# Reading a nanobody interface with NikR, mutation by mutation

The target is the transcription factor NikR nickel binding C-terminal domain-containing protein, called NikR here.

Target sequence: MNYSSRSDAVRDAIHKFLQEHRWYHMLEHKSHFLLSLLYEEGSKHQVTEVLHRHNRVIHSSSHTHFDGRCADQLVLLGPGADIAALMRELAGVKDVRVCNCIV

Starting nanobody, numbered sequentially along the chain: QVQLQESGGGLVQAGGSLRLSCAASGSISSDYSVGWYRQAPGKQRELVAVIDDDSPYYADSVKGRFTISRDNAKNTVYLQMDSLRPEDTAVYYCNALNLSYGGGNYWGQGTQVTVSS

Predicted structure:
């Protein structure tokens, strides 16, 4: 029996669950959020479309170009459910990395 | 700083047309996406149309009926609304969103559009 392989699978599942649970807790209890995005320039149109659909939660933003990539800093204000919906849609965009922190 | 002034709302029969205008005061560079959102009673504000430089984007519910355009000389964005339906009844808001360094998010006061059957 491959105990190491089964143990690794369980560990990975627990880690993923804890990360997702941490996200839900943050969004459930906060209406303010600082979000950082890193994405390829080719994805800018899709990212921009998502941001326009979720405009209600965007207080302000900034955008930096470097090395064929884009880095956005977003200040979000709104109900946690609306912010979670934005983050879920952003996660669906190809080649977009979402970094988040609590403000 | 950007201030937005909507005009052109009103009452119109189904199948009719209206043209909304959004005049901006202050500098609107190519870094601003300018567009229209609407809010019907009891619903969340939703995207209608936005224009980035030369690239318009439309909500599925208005494609082929609404046209967004920009007049750079007048610093004004228009929404031509054709084939209006009662479901288009809402307060229409102009928005300017700057996603660039230090950018802001600005809203107009809204203009009522009412489409009667």
């Amino acid at each position: 029996m491959n105990y190491s392989s089964r143990s690794d699978a369980v560990r990975d599942a627990i880690h993923k669950f804890l990360q997702e649970h941490r996200w839900y807790h943050m969004l459930e209890h906060k209406s303010h959020f600082l979000l950082s995005l890193l994405y390829e320039e080719g994805s800018k149109h899709q990212v921009t479309e998502v941001l326009h659909r979720h405009n209600r939660v965007i207080h302000s933003s900034s955008h930096t170009h470097f090395d064929g990539r884009c880095a956005d800093q977003l200040v979000l204000l709104g109900p946690g459910a609306d912010i979670a919906a934005l983050m879920r849609e952003l996660a669906g965009v190809k080649d977009v990395r979402v970094c988040n922190c609590i403000v | 700083q950007v201030q937005l002034q909507e005009s052109g709302g009103g009452l119109v029969q189904a199948g009719g047309s209206l043209r909304l205008s959004c005049a901006a005061s202050g500098s609107i560079s190519s870094d601003y996406s300018v567009g229209w959102y609407r809010q019907a009673p009891g619903k969340q504000r939703e995207l209608v149309a936005v224009i980035d430089d030369d690239s318009p984007y439309y909500a599925d519910s208005v494609k082929g009926r609404f046209t967004i355009s920009r007049d750079n000389a007048k610093n004004t964005v228009y929404l031509q609304m054709d084939s209006l339906r009662p479901e288009d009844t809402a307060v229409y808001y102009c928005n300017a969103l700057n996603l660039s360094y230090g950018g802001g998010n600005y809203w107009g006061q809204g203009t009522q559009v009412t489409v009667s059957s």

The structures of the complexes are modeled, and the binding outcomes are predictions drawn from them, not measurements.

## 1. G104L

The first trial replaces G104, in the nanobody's CDR3, with leucine, and predicted binding is improved. The glycine has no consistent contact with NikR, and the leucine only grazes H59 and S60 on one of the target's strands.

More happens next door. Nanobody N105 now packs against target I58 and forms a backbone-to-backbone hydrogen bond with H59. Farther away, framework Q44 gains a hydrogen bond to target D82. Leucine allows fewer backbone conformations than glycine, so it may help by holding CDR3 in a shape that pairs with the strand. The G104L design becomes the parent, the design on which further mutations are made and against which they are judged.

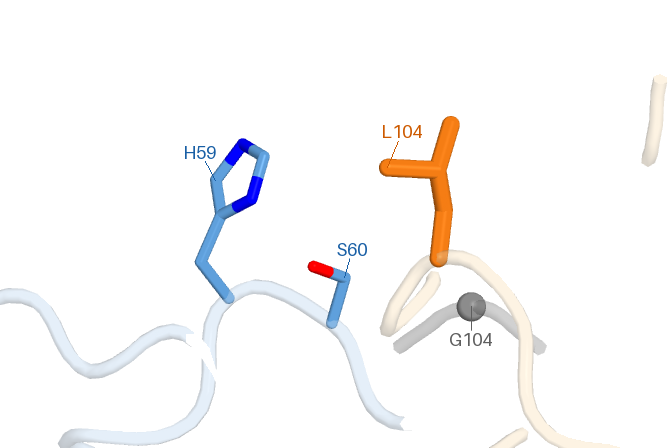
G104L beside target H59 and S60, with the old side chain in gray, the new one in orange and target residues in blue. Only one of the repeated predictions is pictured each time, with dashes for its possible hydrogen bonds; the text follows the consensus of the predictions, so the two can differ.

## 2. G102H

With histidine in place of CDR3 G102, predicted binding is essentially unchanged. The glycine lightly touches target S61, S62 and H63, whereas the histidine packs against S62. Nanobody L99 also picks up packing with target H52, and the backbone of Y101 forms a hydrogen bond with that of target H63.

There is evidently room for a side chain here, but additional contacts need not add up to a better design. The parent keeps G102.

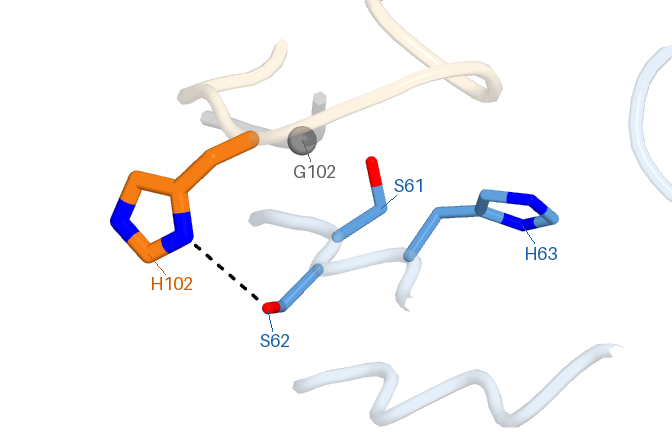
G102H with target S61, S62 and H63.

## 3. D52Y

Changing D52 of CDR2 to tyrosine is predicted to destabilize the complex severely. In the parent, this aspartate forms a hydrogen bond with H52 on a target helix, a natural pairing of a carboxylate with a histidine ring.

The variant cannot be placed reliably on NikR, so there are no trustworthy tyrosine contacts to examine. One reasonable inference is that this parent depends on the aspartate's bond to hold CDR2 against the helix. The mutation is set aside.

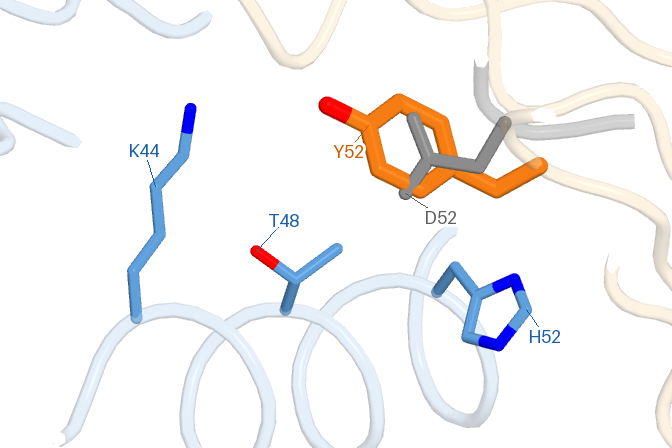
D52Y near target K44, T48 and H52.

## 4. N105Y

Tyrosine goes in at N105 of CDR3, and predicted binding is greatly reduced. The parent's asparagine hydrogen-bonds to the side chain of target N55 and to the backbones of N55 and I58. It also packs against I58 and H59 and pairs its own backbone with that of H59.

A compact amide that both donates and accepts hydrogen bonds suits this spot, where the target's helix leads through a loop into a strand. A long aromatic side chain probably cannot reproduce that geometry, and the variant finds no well-defined binding position. N105 stays.

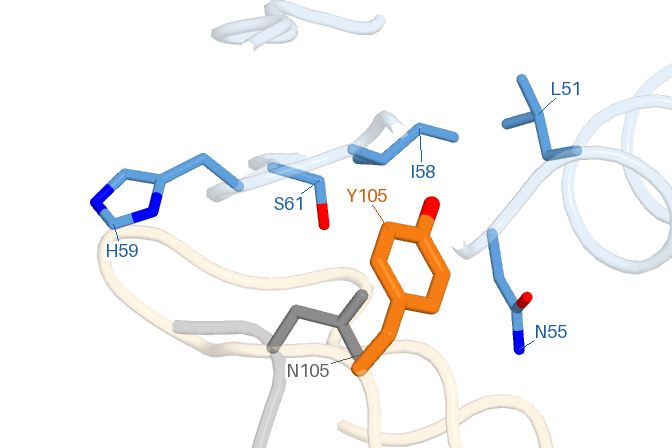
N105Y among target L51, N55, I58, H59 and S61.

## 5. D52N

Asparagine at CDR2 position 52 sharply reduces predicted binding. It has nearly the size and shape of the parent's aspartate, yet the modeled complex becomes too uncertain to show whether any bond to target H52 survives.

Bulk therefore cannot be the whole explanation for the losses at this position. Both asparagine and tyrosine remove the negative charge, which suggests that this parent relies on the charged form of the interaction with the histidine. The aspartate is retained.

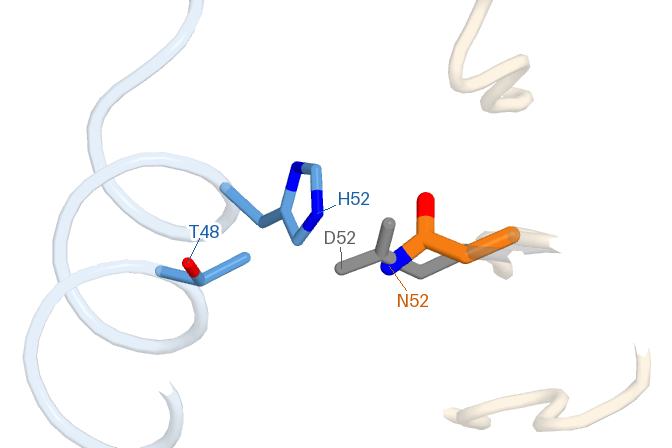
D52N superposed on the parent's pose, with target T48 and H52.

## 6. N98D

The CDR3 mutation N98D is predicted to be strongly destabilizing. N98 makes only a glancing contact with target S61, and the aspartate variant yields no dependable arrangement of the two proteins.

Such a light contact does not explain so large a loss. Exchanging an amide for a carboxylate removes a hydrogen-bond donor and adds a charge, which might disturb the loop's own shape. The parent keeps N98.

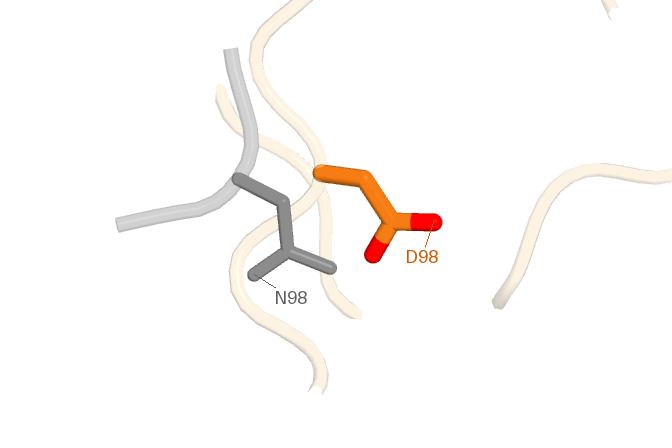
N98D superposed on the parent's pose, with no target residue near enough to be drawn.

## 7. G102P

When proline replaces G102 in CDR3, predicted binding is much reduced. The glycine's light contacts with target S61, S62 and H63 give way to a model with no clear docking position.

Since histidine is tolerated here, simply having a side chain is unlikely to be the problem. Proline restricts backbone rotation and lacks an amide hydrogen, and either feature could keep the loop from lying along the target strand. This mutation is dropped.

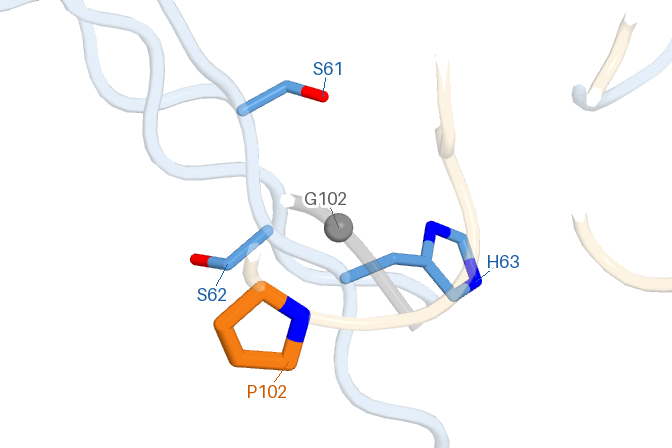
G102P alongside target S61, S62 and H63.

## 8. Y57F

Removing the hydroxyl from CDR2 Y57, by mutation to phenylalanine, leaves predicted binding about the same. The tyrosine packs against target E49 and hydrogen-bonds to R53. Phenylalanine preserves the packing and gives up the bond.

That bond seems to contribute little, perhaps because water can satisfy both partners about as well. With nothing gained, the parent retains Y57.

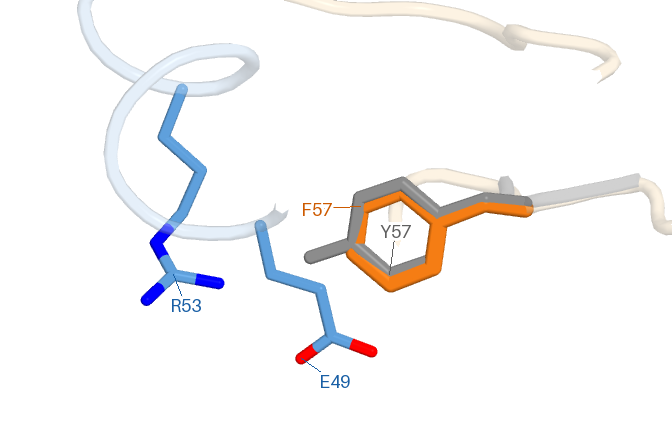
Y57F with target E49 and R53.

## 9. G103F

Phenylalanine at CDR3 G103 is predicted to destabilize the complex markedly. The glycine makes a backbone-to-backbone hydrogen bond with target S61, while the variant has no credible modeled placement.

In principle, phenylalanine has the same backbone groups to offer. Glycine, however, can approach closely and adopt angles that are difficult for other residues, so adding a side chain may upset the pairing. G103 remains.

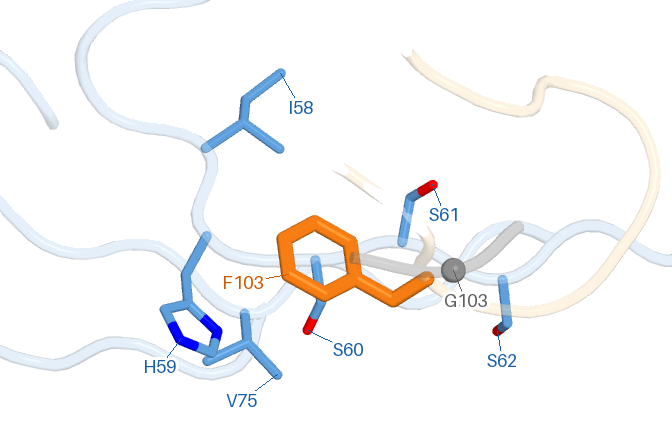
G103F superposed on the parent's pose, with target I58, H59, S60, S61, S62 and V75.

## 10. L97E

Swapping CDR3 L97 for glutamate greatly reduces predicted binding. The leucine packs against I58 in the target's loop, bringing two hydrocarbon side chains together. With glutamate, the nanobody's position on NikR becomes uncertain.

A carboxylate pressed against isoleucine would lose favorable contact with water and receive no polar partner in return, which is a plausible source of the loss. The leucine is kept.

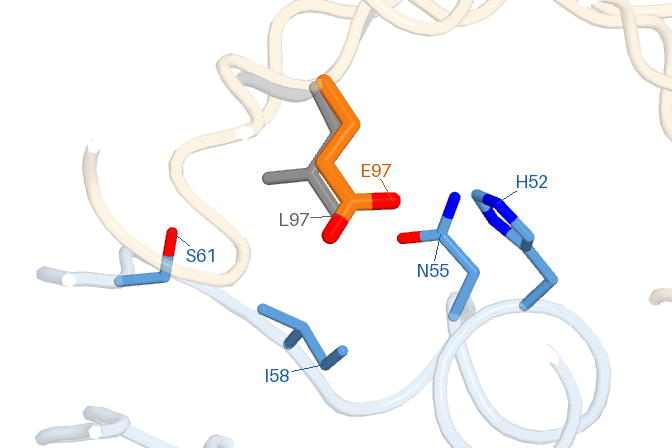
L97E superposed on the parent's pose, with target H52, N55, I58 and S61.

## 11. L97Q

Glutamine at the same CDR3 position is also predicted to be highly destabilizing. Again, the parent's packing between L97 and target I58 is exchanged for a complex that cannot be modeled with confidence.

Glutamine is neutral, so charge alone cannot account for both results. Together they suggest that the site favors leucine's nonpolar surface, its branched shape, or both. L97 stays in the parent.

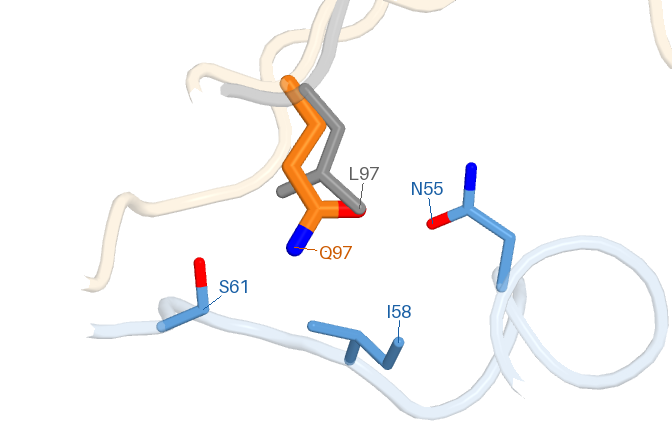
L97Q superposed on the parent's pose, with target N55, I58 and S61.

## 12. N95H

Histidine replaces N95 at the base of CDR3, and predicted binding is reduced by a wide margin. The asparagine hydrogen-bonds to target N55, which also engages nanobody Y37, N105 and W107. No convincing binding geometry emerges for the variant.

Histidine can form hydrogen bonds too, but its ring is larger and presents its polar atoms differently. In such a closely surrounded site, that may be enough to disrupt several interactions at once. The mutation is not carried forward.

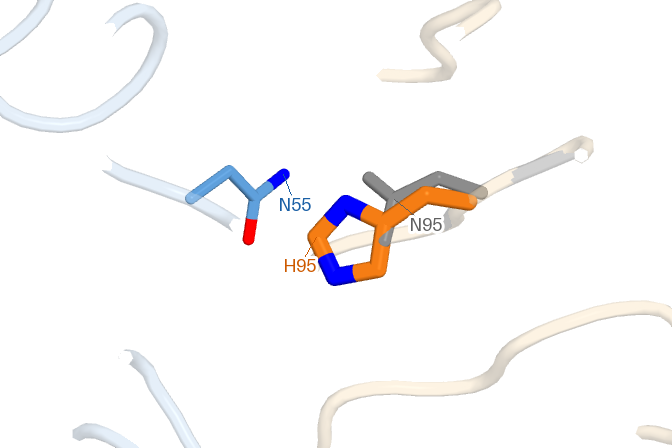
N95H superposed on the parent's pose, with target N55.

## 13. Y101K

Lysine in place of CDR3 Y101 is predicted to stabilize the complex. The tyrosine skims target S62 and H63, and the lysine merely brushes H63, so its own contacts do not explain the gain.

Elsewhere, S33 in CDR1 acquires a hydrogen bond to target H52. The effect may be indirect, with a flexible, water-friendly residue at the edge of the interface allowing the nanobody to settle a little differently. The design carrying G104L and Y101K becomes the parent.

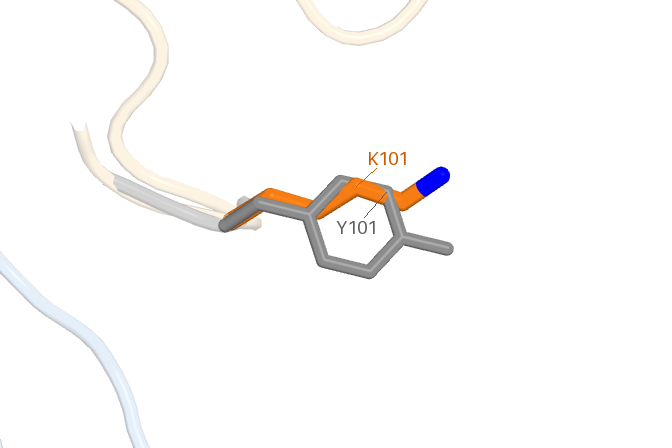
Y101K, with no target residue within drawing distance.

## 14. D52Y

D52Y is now made in CDR2 of the parent that carries Y101K, and predicted binding is improved. In this parent, D52 only lightly touches target T48 and H52, and S33 supplies a hydrogen bond to the histidine.

The new tyrosine packs against both T48 and H52, laying a broad ring on the helix surface. Nanobody S33 adds packing with H52, while Y57 gains packing with target H45 and loses its bond to R53, the bond that Y57F suggested was dispensable.

The same mutation caused a large predicted loss in trial 3, and the two parents differ only by Y101K. A likely reading is that once the aspartate no longer bonds to H52, it can be traded for a larger packing surface at little cost. D52Y joins the parent.

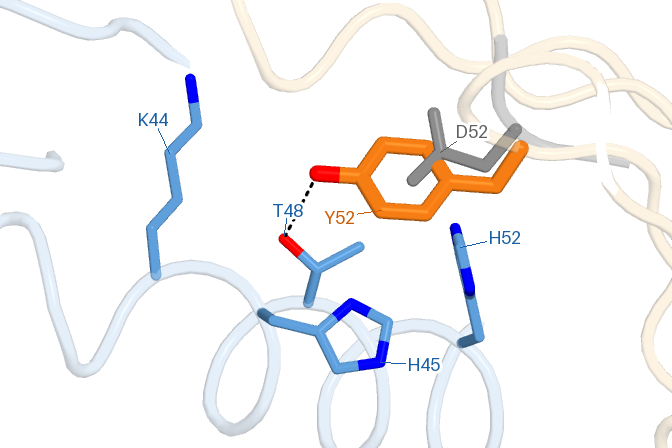
D52Y with target K44, H45, T48 and H52.

## 15. L99M

Methionine at CDR3 L99 is predicted to destabilize the complex substantially. The leucine packs against T48 and L51 on the target helix, whereas the variant's placement is too doubtful for its contacts to be read.

Both side chains are hydrophobic and similar in volume, so shape may be what matters. Methionine is unbranched and more flexible, and it may fit this patch less snugly. The parent keeps L99.

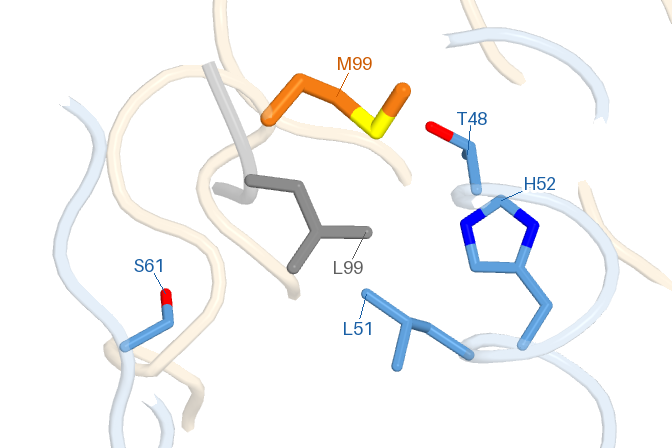
L99M superposed on the parent's pose, with target T48, L51, H52 and S61.

## 16. G103D

With aspartate at CDR3 G103, predicted binding is strongly reduced. The glycine's backbone hydrogen bond with target S61 disappears, the aspartate makes no lasting contact with NikR, and the nanobody adopts a different pose.

A large nonpolar residue and a small charged one have now both been unfavorable here. This points to a need for glycine itself, probably for its small size or backbone freedom. The mutation is discarded.

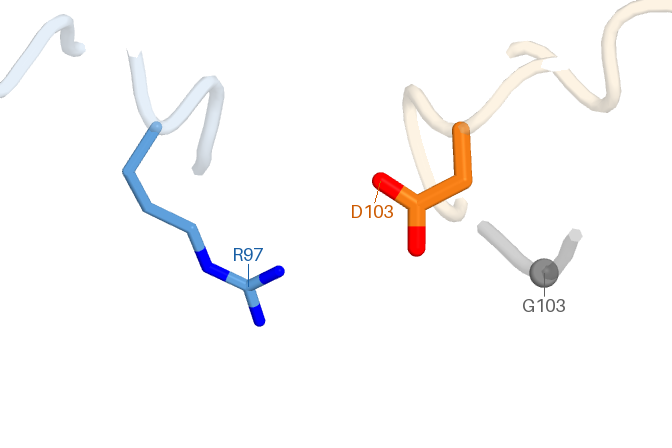
G103D with target R97, showing the parent superposed on the variant's pose.

## What NikR wants from a binder

The best design is the one from trial 14, carrying D52Y, Y101K and G104L. Its predicted binding is greatly improved over the starting nanobody's, although the modeled interface is only moderately confident.

Final nanobody: QVQLQESGGGLVQAGGSLRLSCAASGSISSDYSVGWYRQAPGKQRELVAVIYDDSPYYADSVKGRFTISRDNAKNTVYLQMDSLRPEDTAVYYCNALNLSKGGLNYWGQGTQVTVSS

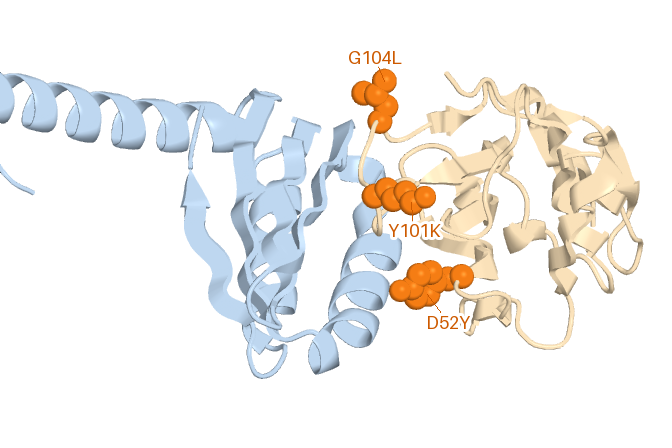
The final complex, with NikR in pale blue, the nanobody in pale orange and the side chains that differ from the start as orange spheres.

The predictions favor compact amides around target N55. Nanobody N95 and N105 hydrogen-bond to it, supported by framework Y37 and W107, while Q44 and R45 meet the neighboring target R56.

Along the helix, they favor well-shaped packing: nanobody L99 against target T48 and L51, Y52 against T48 and H52, and an aromatic ring at position 57 near H45. Target H52 appears to need a polar partner as well. Tyrosine at nanobody position 52 is favored only with K101 present, where S33 provides that bond.

Along the strand, the preference is for backbone pairing, from nanobody G103 to target S61 and from N105 to H59. Leucine at 104 and lysine at 101 seem to help indirectly. L97 and N98 are also worth keeping, although neither is a prominent contact in the final model.

The changes to avoid, as far as these predictions go, are rings at nanobody positions 95 and 105, polar residues at 97, aspartate at 98, methionine at 99, proline at 102 and any departure from glycine at 103.